Interviewer: The target is the pyridoxamine 5'-phosphate oxidase putative domain-containing protein from Pseudonocardiaceae.

Target sequence: MLPDEVLALLAGRPVPGRWDPVIPLLTTDPDGVPRICLLSRAELDVGRHVVRCAVRSRRTSANLRRGGPAVLLVVGATTSFSVRARVGRTVHDDGGLGAELVVTEVEADSLGIPLRSMGFQVDEGLARAERWDDNEALFARLATPEAAALGGEETSA

Starting binder: MKIIAFRHPDNSVYANLEDGDETVFLEVYKDKSDKEALRLLKKLEDKVKAFLRKQGFNPDGLKIEA

Designer: All structures and binding effects here are a model's predictions, not measurements.

Interviewer: The binder's Leu40, in the helix, has no steady target contact. Is p.Leu40Asn predicted to outperform the starting design?

Designer: No, it underperforms badly, with no reliable pose. Contacts don't explain this; a polar side chain may undermine the binder's own packing.

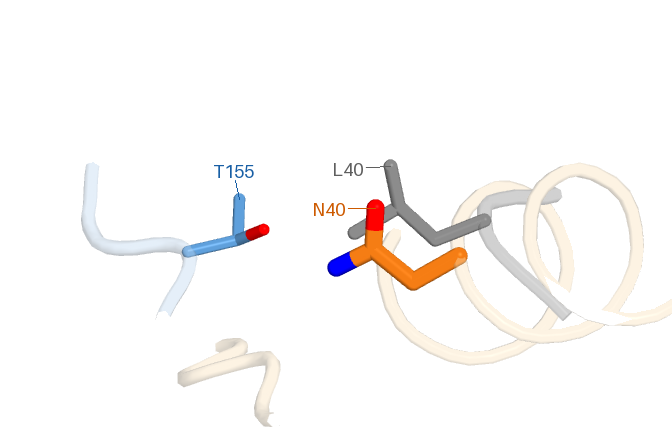
The p.Leu40Asn mutant overlaid on the earlier pose near target Thr155, with the old side chain gray, the new one orange and target residues blue. Each close-up shows one of several predicted models, with close polar atoms joined by dashes; the discussion ignores those that don't recur across predictions.

Interviewer: Glu22, in binder strand 3, forms salt bridges with target Arg89 and Arg141 and rests against Val91. Should p.Glu22Pro count as a predicted gain?

Designer: No, a large loss, and the model cannot place it confidently. Proline removes the charge and suits strands poorly; either could matter.

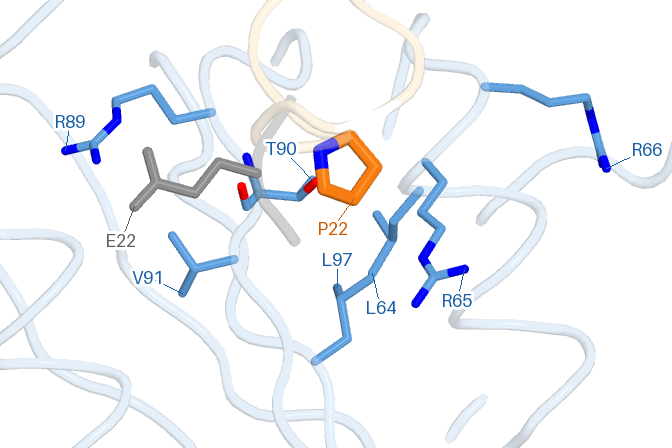
The p.Glu22Pro mutant overlaid on the earlier pose near target Arg89, Thr90 and Val91.

Interviewer: Binder Val24 touches target Arg89. Phe25 lies against target Arg86, Gly88 and Gly152, pairing backbones with Gly88, while helix residue Phe51 meets target Leu150. Is p.Val24Met + p.Phe25Tyr + p.Phe51Met expected to bind less well?

Designer: Yes, far less well, with no convincing pose. Strand pairing may suffer, but no single mutation can be blamed.

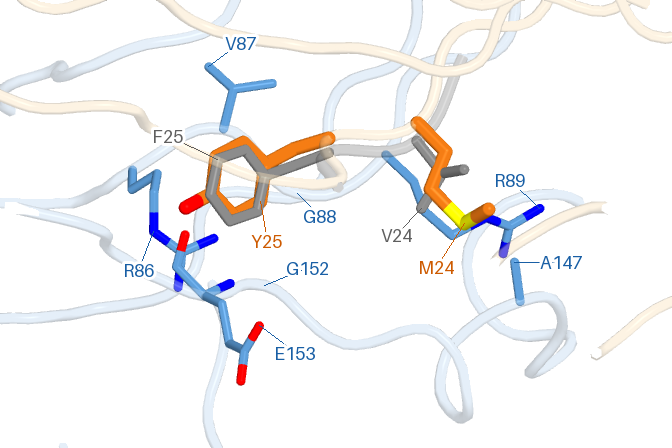
The p.Val24Met and p.Phe25Tyr mutations overlaid on the earlier pose near target Arg86, Gly88 and Arg89.

Interviewer: Binder loop residue Lys32 grazes target Ser156 and Ala157. Does p.Lys32Val gain or lose predicted affinity?

Designer: It loses heavily, and its placement becomes uncertain. Such faint contacts don't explain that; valine may suit the loop poorly.

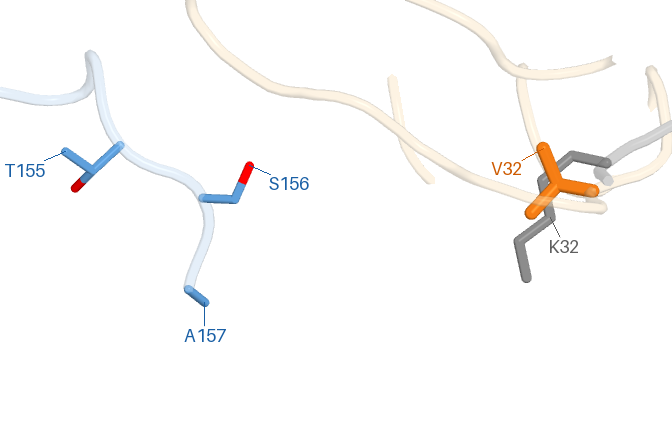
The p.Lys32Val mutation near target Thr155, Ser156 and Ala157.

Interviewer: Is p.Phe51Tyr, changing the binder ring against target Leu150, expected to bind worse?

Designer: No, better, so it becomes the working design. Tyr51 only brushes target Ala149. Binder Phe25 gains a backbone hydrogen bond with target Gly152, while Glu22 loses its bridge to target Arg89. The benefit may be indirect.

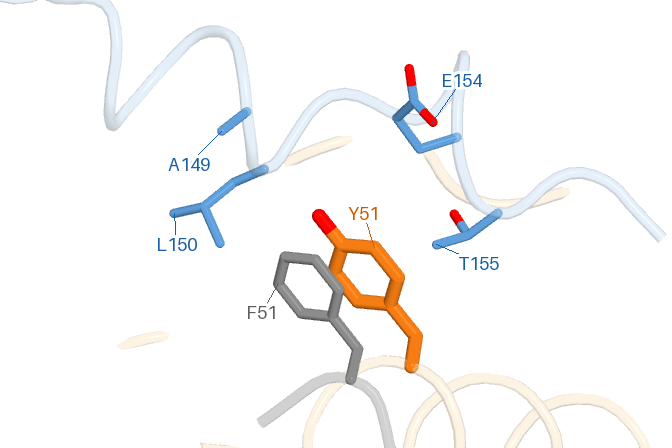
The p.Phe51Tyr mutation near target Ala149 and Leu150.

Interviewer: Lys47, in the binder's helix, makes no lasting target contact. Does p.Lys47Pro outperform the working design in the predictions?

Designer: No, it falls far behind, without a dependable pose. Proline lacks the backbone hydrogen a helix needs, so it probably disrupts the fold.

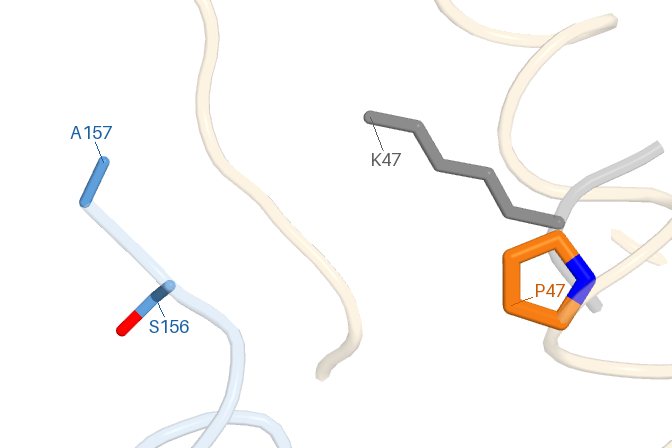
The p.Lys47Pro mutation with target Ser156 and Ala157.

Interviewer: Phe6, in binder strand 1, leans on target Arg66. Is p.Phe6Asn a predicted gain?

Designer: Yes, and it is carried forward. Asn6 still touches Arg66, and a small polar group may suit that charged neighbor. Binder Glu22 regains target Arg89, while Leu26 and Glu27 meet target Leu150 and Glu153, respectively. Binder Val24 loses a contact with Leu150, and Phe25 its new hydrogen bond.

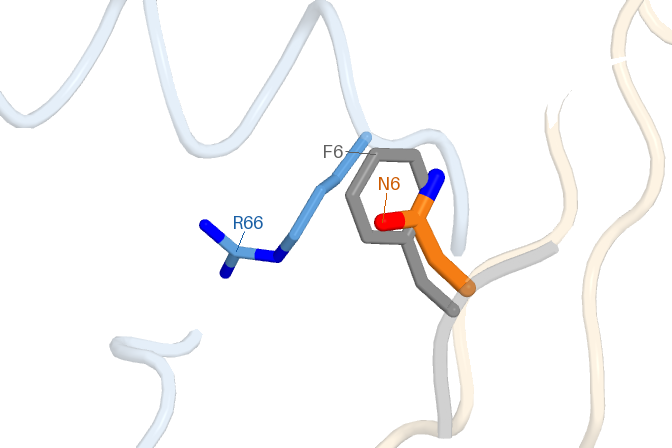
The p.Phe6Asn mutation beside target Arg66.

Interviewer: Binder loop residue Asp21 pairs backbones with target His92 and, like Glu22, bridges to target Arg141. Lys32 now touches target Ala157. Is p.Asp21His + p.Glu22Gln + p.Lys32Pro predicted to bind less well?

Designer: Yes, much less well; no trustworthy pose emerges. Removing two acids facing arginines is a plausible cause, though the proline could also be responsible.

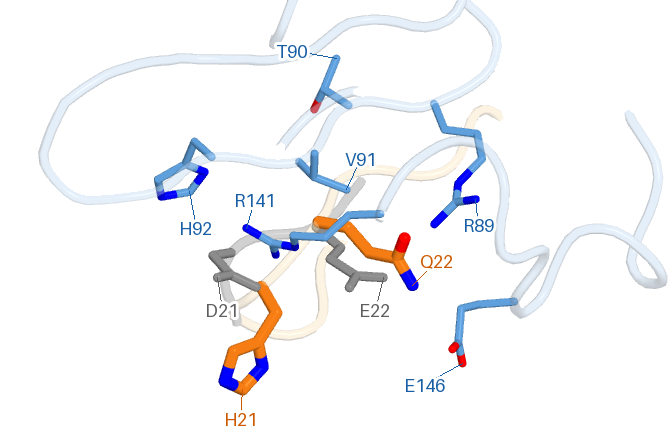
The p.Asp21His and p.Glu22Gln mutations overlaid on the earlier pose near target Arg89, His92 and Arg141.

Interviewer: Glu27, in binder strand 3, sits against the similarly charged target Glu153. Does p.Glu27Gly gain or lose computed affinity?

Designer: Neither, so the working design stands. Gly27 hardly reaches Glu153. Relief from repulsion may offset lost packing.

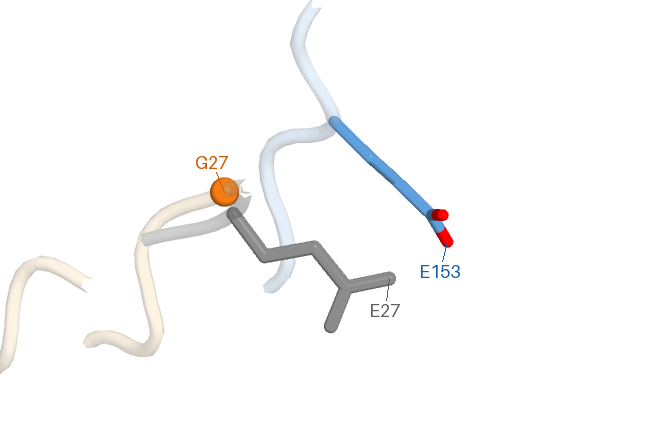
The p.Glu27Gly mutation beside target Glu153.

Interviewer: Binder Val24 now rests on target Ala147. Is p.Val24Leu expected to bind worse?

Designer: No, about equally, and it isn't kept. Leu24 skims target Gly88, Arg89 and Ala147, and binder Tyr14 picks up target Arg86. The extra bulk apparently finds no pocket.

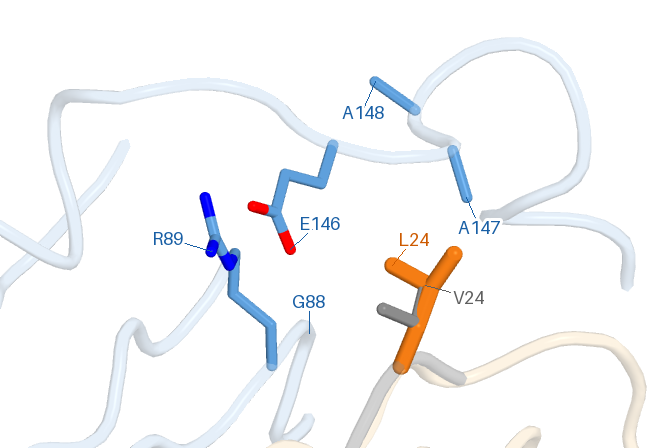
The p.Val24Leu mutation near target Gly88, Arg89 and Ala147.

Interviewer: His8, in binder strand 1, hydrogen-bonds to the backbone of target Arg66. Is p.His8Gln predicted to outperform the working design?

Designer: No, it underperforms. Gln8 bonds to target Gly67's backbone instead, and binder Tyr14 touches target Arg86. The rigid histidine ring may fit this spot better than a flexible amide.

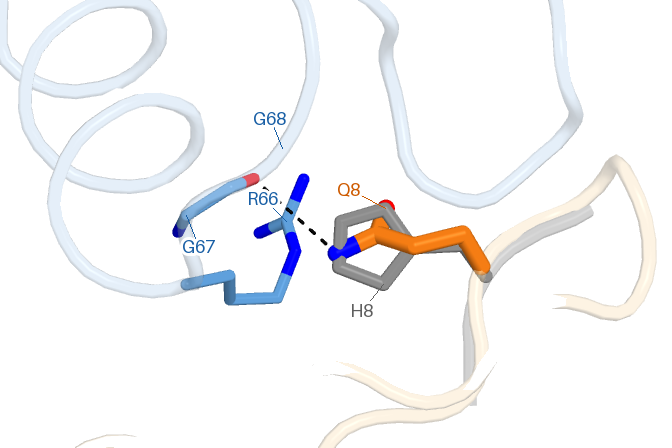
The p.His8Gln mutation near target Arg66, Gly67 and Gly68.

Interviewer: Val28, in binder strand 3, pairs backbones with target Glu153 and Thr155 and touches Glu154. Binder Lys32 contacts target Ala157, and Tyr51 now meets target Ala149 and Leu150. Is p.Val28Ala + p.Lys32Trp + p.Tyr51Phe a predicted gain?

Designer: No, a severe loss, leaving the pose unresolved. Reverting position 51 undoes an earlier gain, but the other mutations may also weaken the strand or loop.

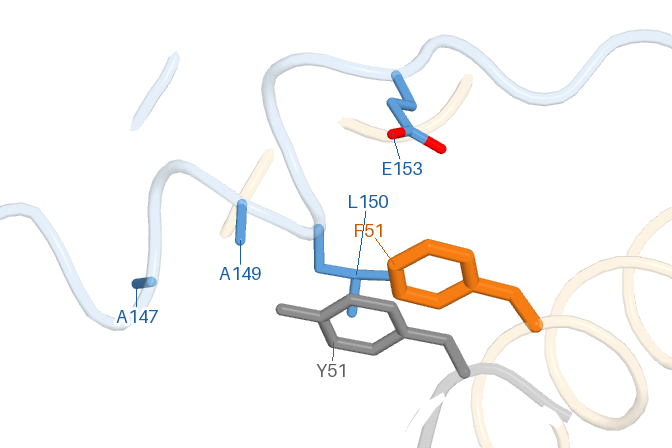
The p.Tyr51Phe mutation near target Ala149 and Leu150.

Interviewer: Binder loop residue Pro9 sits against target Gly32. Is p.Pro9Ala expected to bind less well?

Designer: No, just as well, and the working design stays. Ala9 lightly touches target Pro30, Asp31 and Gly32, so the proline ring seems dispensable.

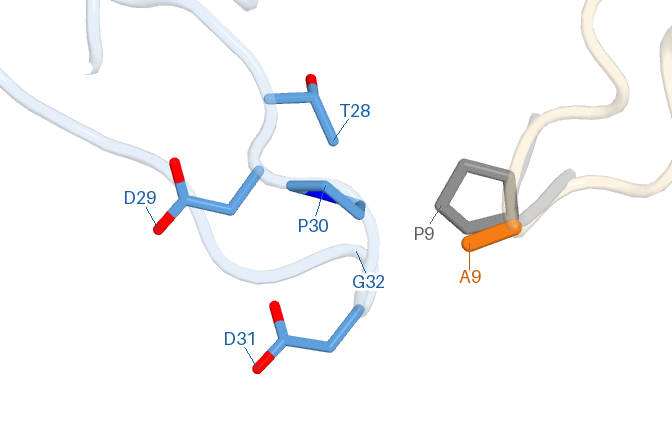
The p.Pro9Ala mutation near target Pro30, Asp31 and Gly32.

Interviewer: Binder Pro9 and Glu27 still touch target Gly32 and Glu153, respectively, while helix residue Lys54 has no steady partner. Does p.Pro9Ala + p.Glu27Gly + p.Lys54Arg gain or lose predicted affinity?

Designer: It gains, and all three are kept. Ala9 and Gly27 make only faint contacts, but Arg54 forms a salt bridge with target Glu146. The pose shifts, and binder Gln55 hydrogen-bonds to target Arg89. Binder Phe25 loses target Gly152, and Leu26 loses target Leu150 and Glu153. Since the first two mutations are neutral separately, arginine plausibly contributes, but it is never tested alone.

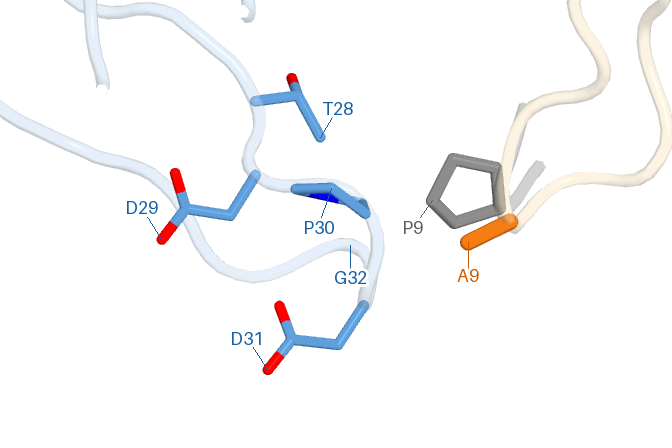
The p.Pro9Ala mutation in the triple mutant, near target Pro30, Asp31 and Gly32.

Interviewer: In this pose, binder Val24 only grazes target Gly88 and Arg89. Is p.Val24Leu now expected to bind worse?

Designer: Yes, worse. Leu24 brushes those residues and target Leu150, the pose moves, and binder Gln55 loses its bond to Arg89. Leucine seems tolerable in one arrangement but awkward in this one.

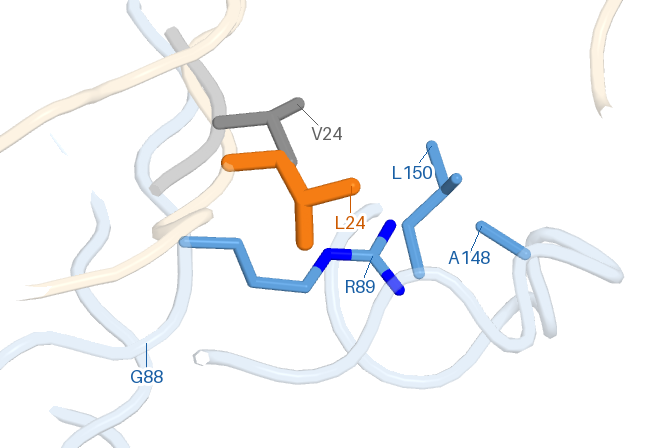
The p.Val24Leu mutation near target Gly88, Arg89 and Leu150.

Interviewer: Asn16, in binder strand 2, hydrogen-bonds to target Arg66's backbone. Is p.Asn16Asp predicted to outperform the working design?

Designer: No, it does far worse, with no credible pose. Aspartate has a similar shape but cannot donate a side-chain hydrogen bond, which a backbone carbonyl would need.

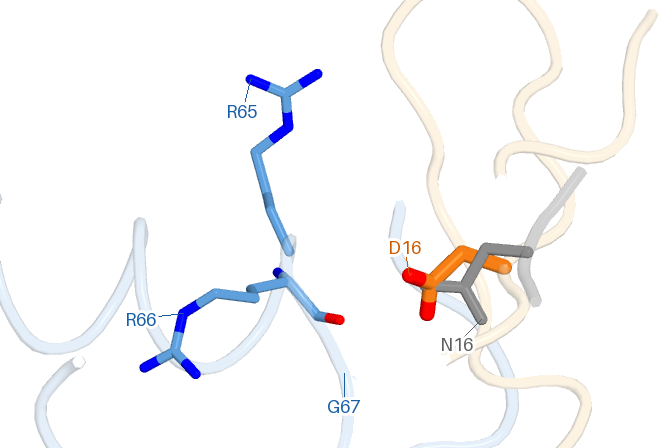
The p.Asn16Asp mutant overlaid on the earlier pose near target Arg65, Arg66 and Gly67.

Interviewer: Tyr29, in binder strand 3, just reaches target Ser156. Should p.Tyr29His count as a predicted gain?

Designer: No, it loses binding. His29 grazes target Thr155 instead, and contacts this slight don't explain the loss.

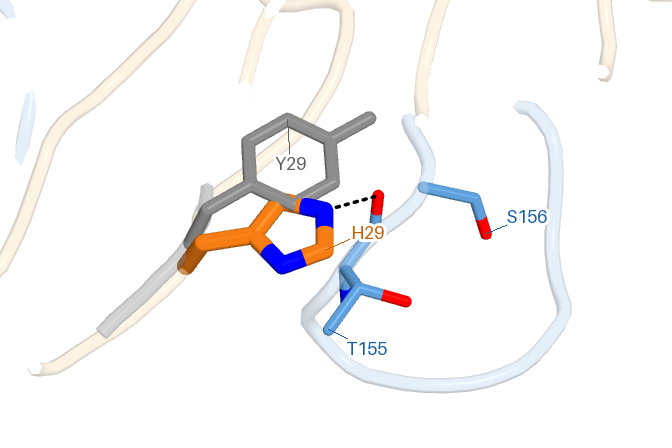
The p.Tyr29His mutation near target Thr155 and Ser156.

Interviewer: Ala15, in binder strand 2, has no consistent target contact. Is p.Ala15Val expected to bind less well?

Designer: No, better, and it joins the working design. Val15 has no steady target partner either, but binder Tyr14 gains target Pro69, and Asn16 adds a bond to target Arg65's backbone. Valine favors strands and may steady both neighbors.

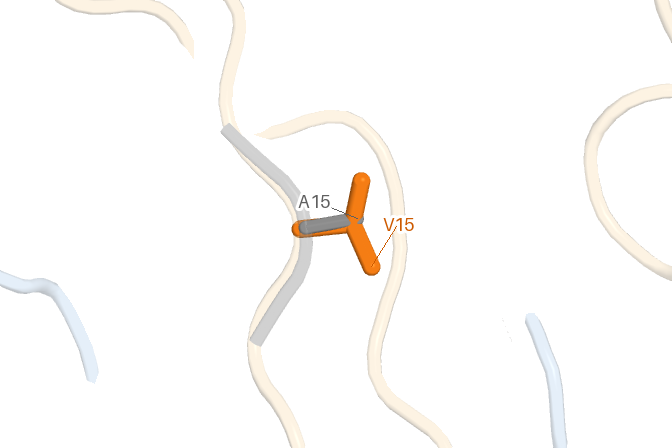
The p.Ala15Val mutation, with no target residue close enough to draw.

Interviewer: Binder Asn16 now bonds to the backbones of target Arg65 and Arg66. Does p.Asn16Arg gain or lose computed affinity?

Designer: It loses. Arg16 scarcely touches either, and the pose shifts. Binder Asn6 loses its packing and a hydrogen bond with Arg66, and His8 switches from target Gly67 to Arg66. Binder Tyr14 gains Gly67 and Phe25 gains Arg66. With aspartate also unfavorable, this site seems to prefer a short, neutral donor.

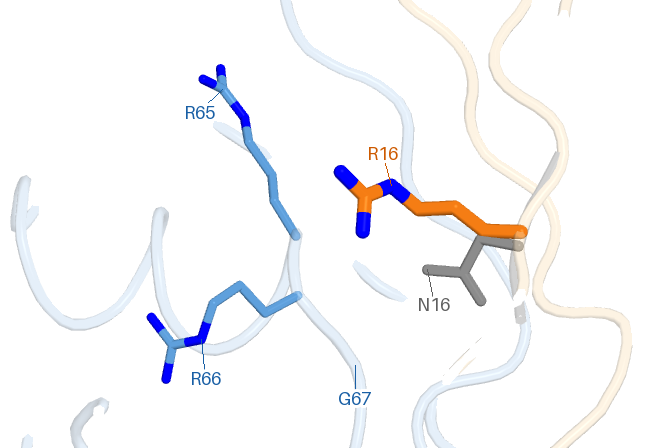
The p.Asn16Arg mutation near target Arg65, Arg66 and Gly67.

Interviewer: Which design is best overall?

Designer: The one carrying p.Phe6Asn + p.Pro9Ala + p.Ala15Val + p.Glu27Gly + p.Phe51Tyr + p.Lys54Arg. It is predicted to bind far better than the start, with a confidently modelled interface.

Final binder: MKIIANRHADNSVYVNLEDGDETVFLGVYKDKSDKEALRLLKKLEDKVKAYLRRQGFNPDGLKIEA

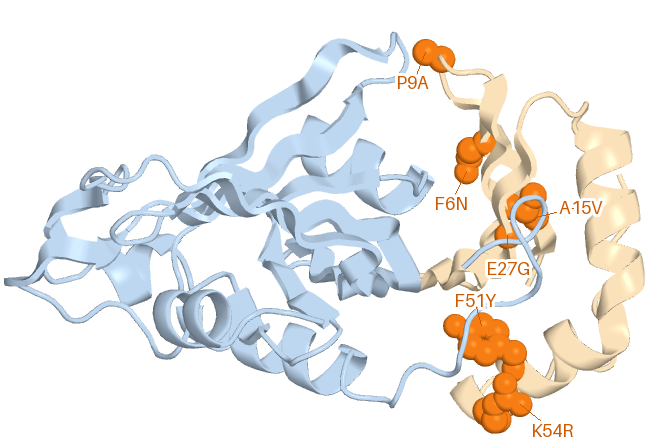
The final complex, with the target pale blue, the binder pale orange and side chains differing from the start as orange spheres.

Interviewer: What does this target want from a binder?

Designer: The predictions favor a binder edge that pairs backbones with the target's strand: Asp21 with His92, Thr23 with Thr90, and Phe25 with Gly88, its ring also covering target Arg86. They favor acids facing the target's arginines, with Glu22 at Arg89 and Arg141, and Glu18 at Arg65.

The target backbone from Arg65 to Gly67 suits compact polar side chains: binder Asn6, His8 and Asn16. Beside them, binder Tyr14 covers target Gly68 and Pro69, apparently supported by Val15. In the binder's helix, Tyr51 is preferred to phenylalanine and Gln55 bonds to target Arg89, whereas Arg54's salt bridge doesn't persist in the final model.

The predictions disfavor charge at binder position 16, extra bulk at 24, and proline in the pairing strand or helix. They also favor keeping Tyr29, Lys32 and Leu40, although these have little direct contact with the target.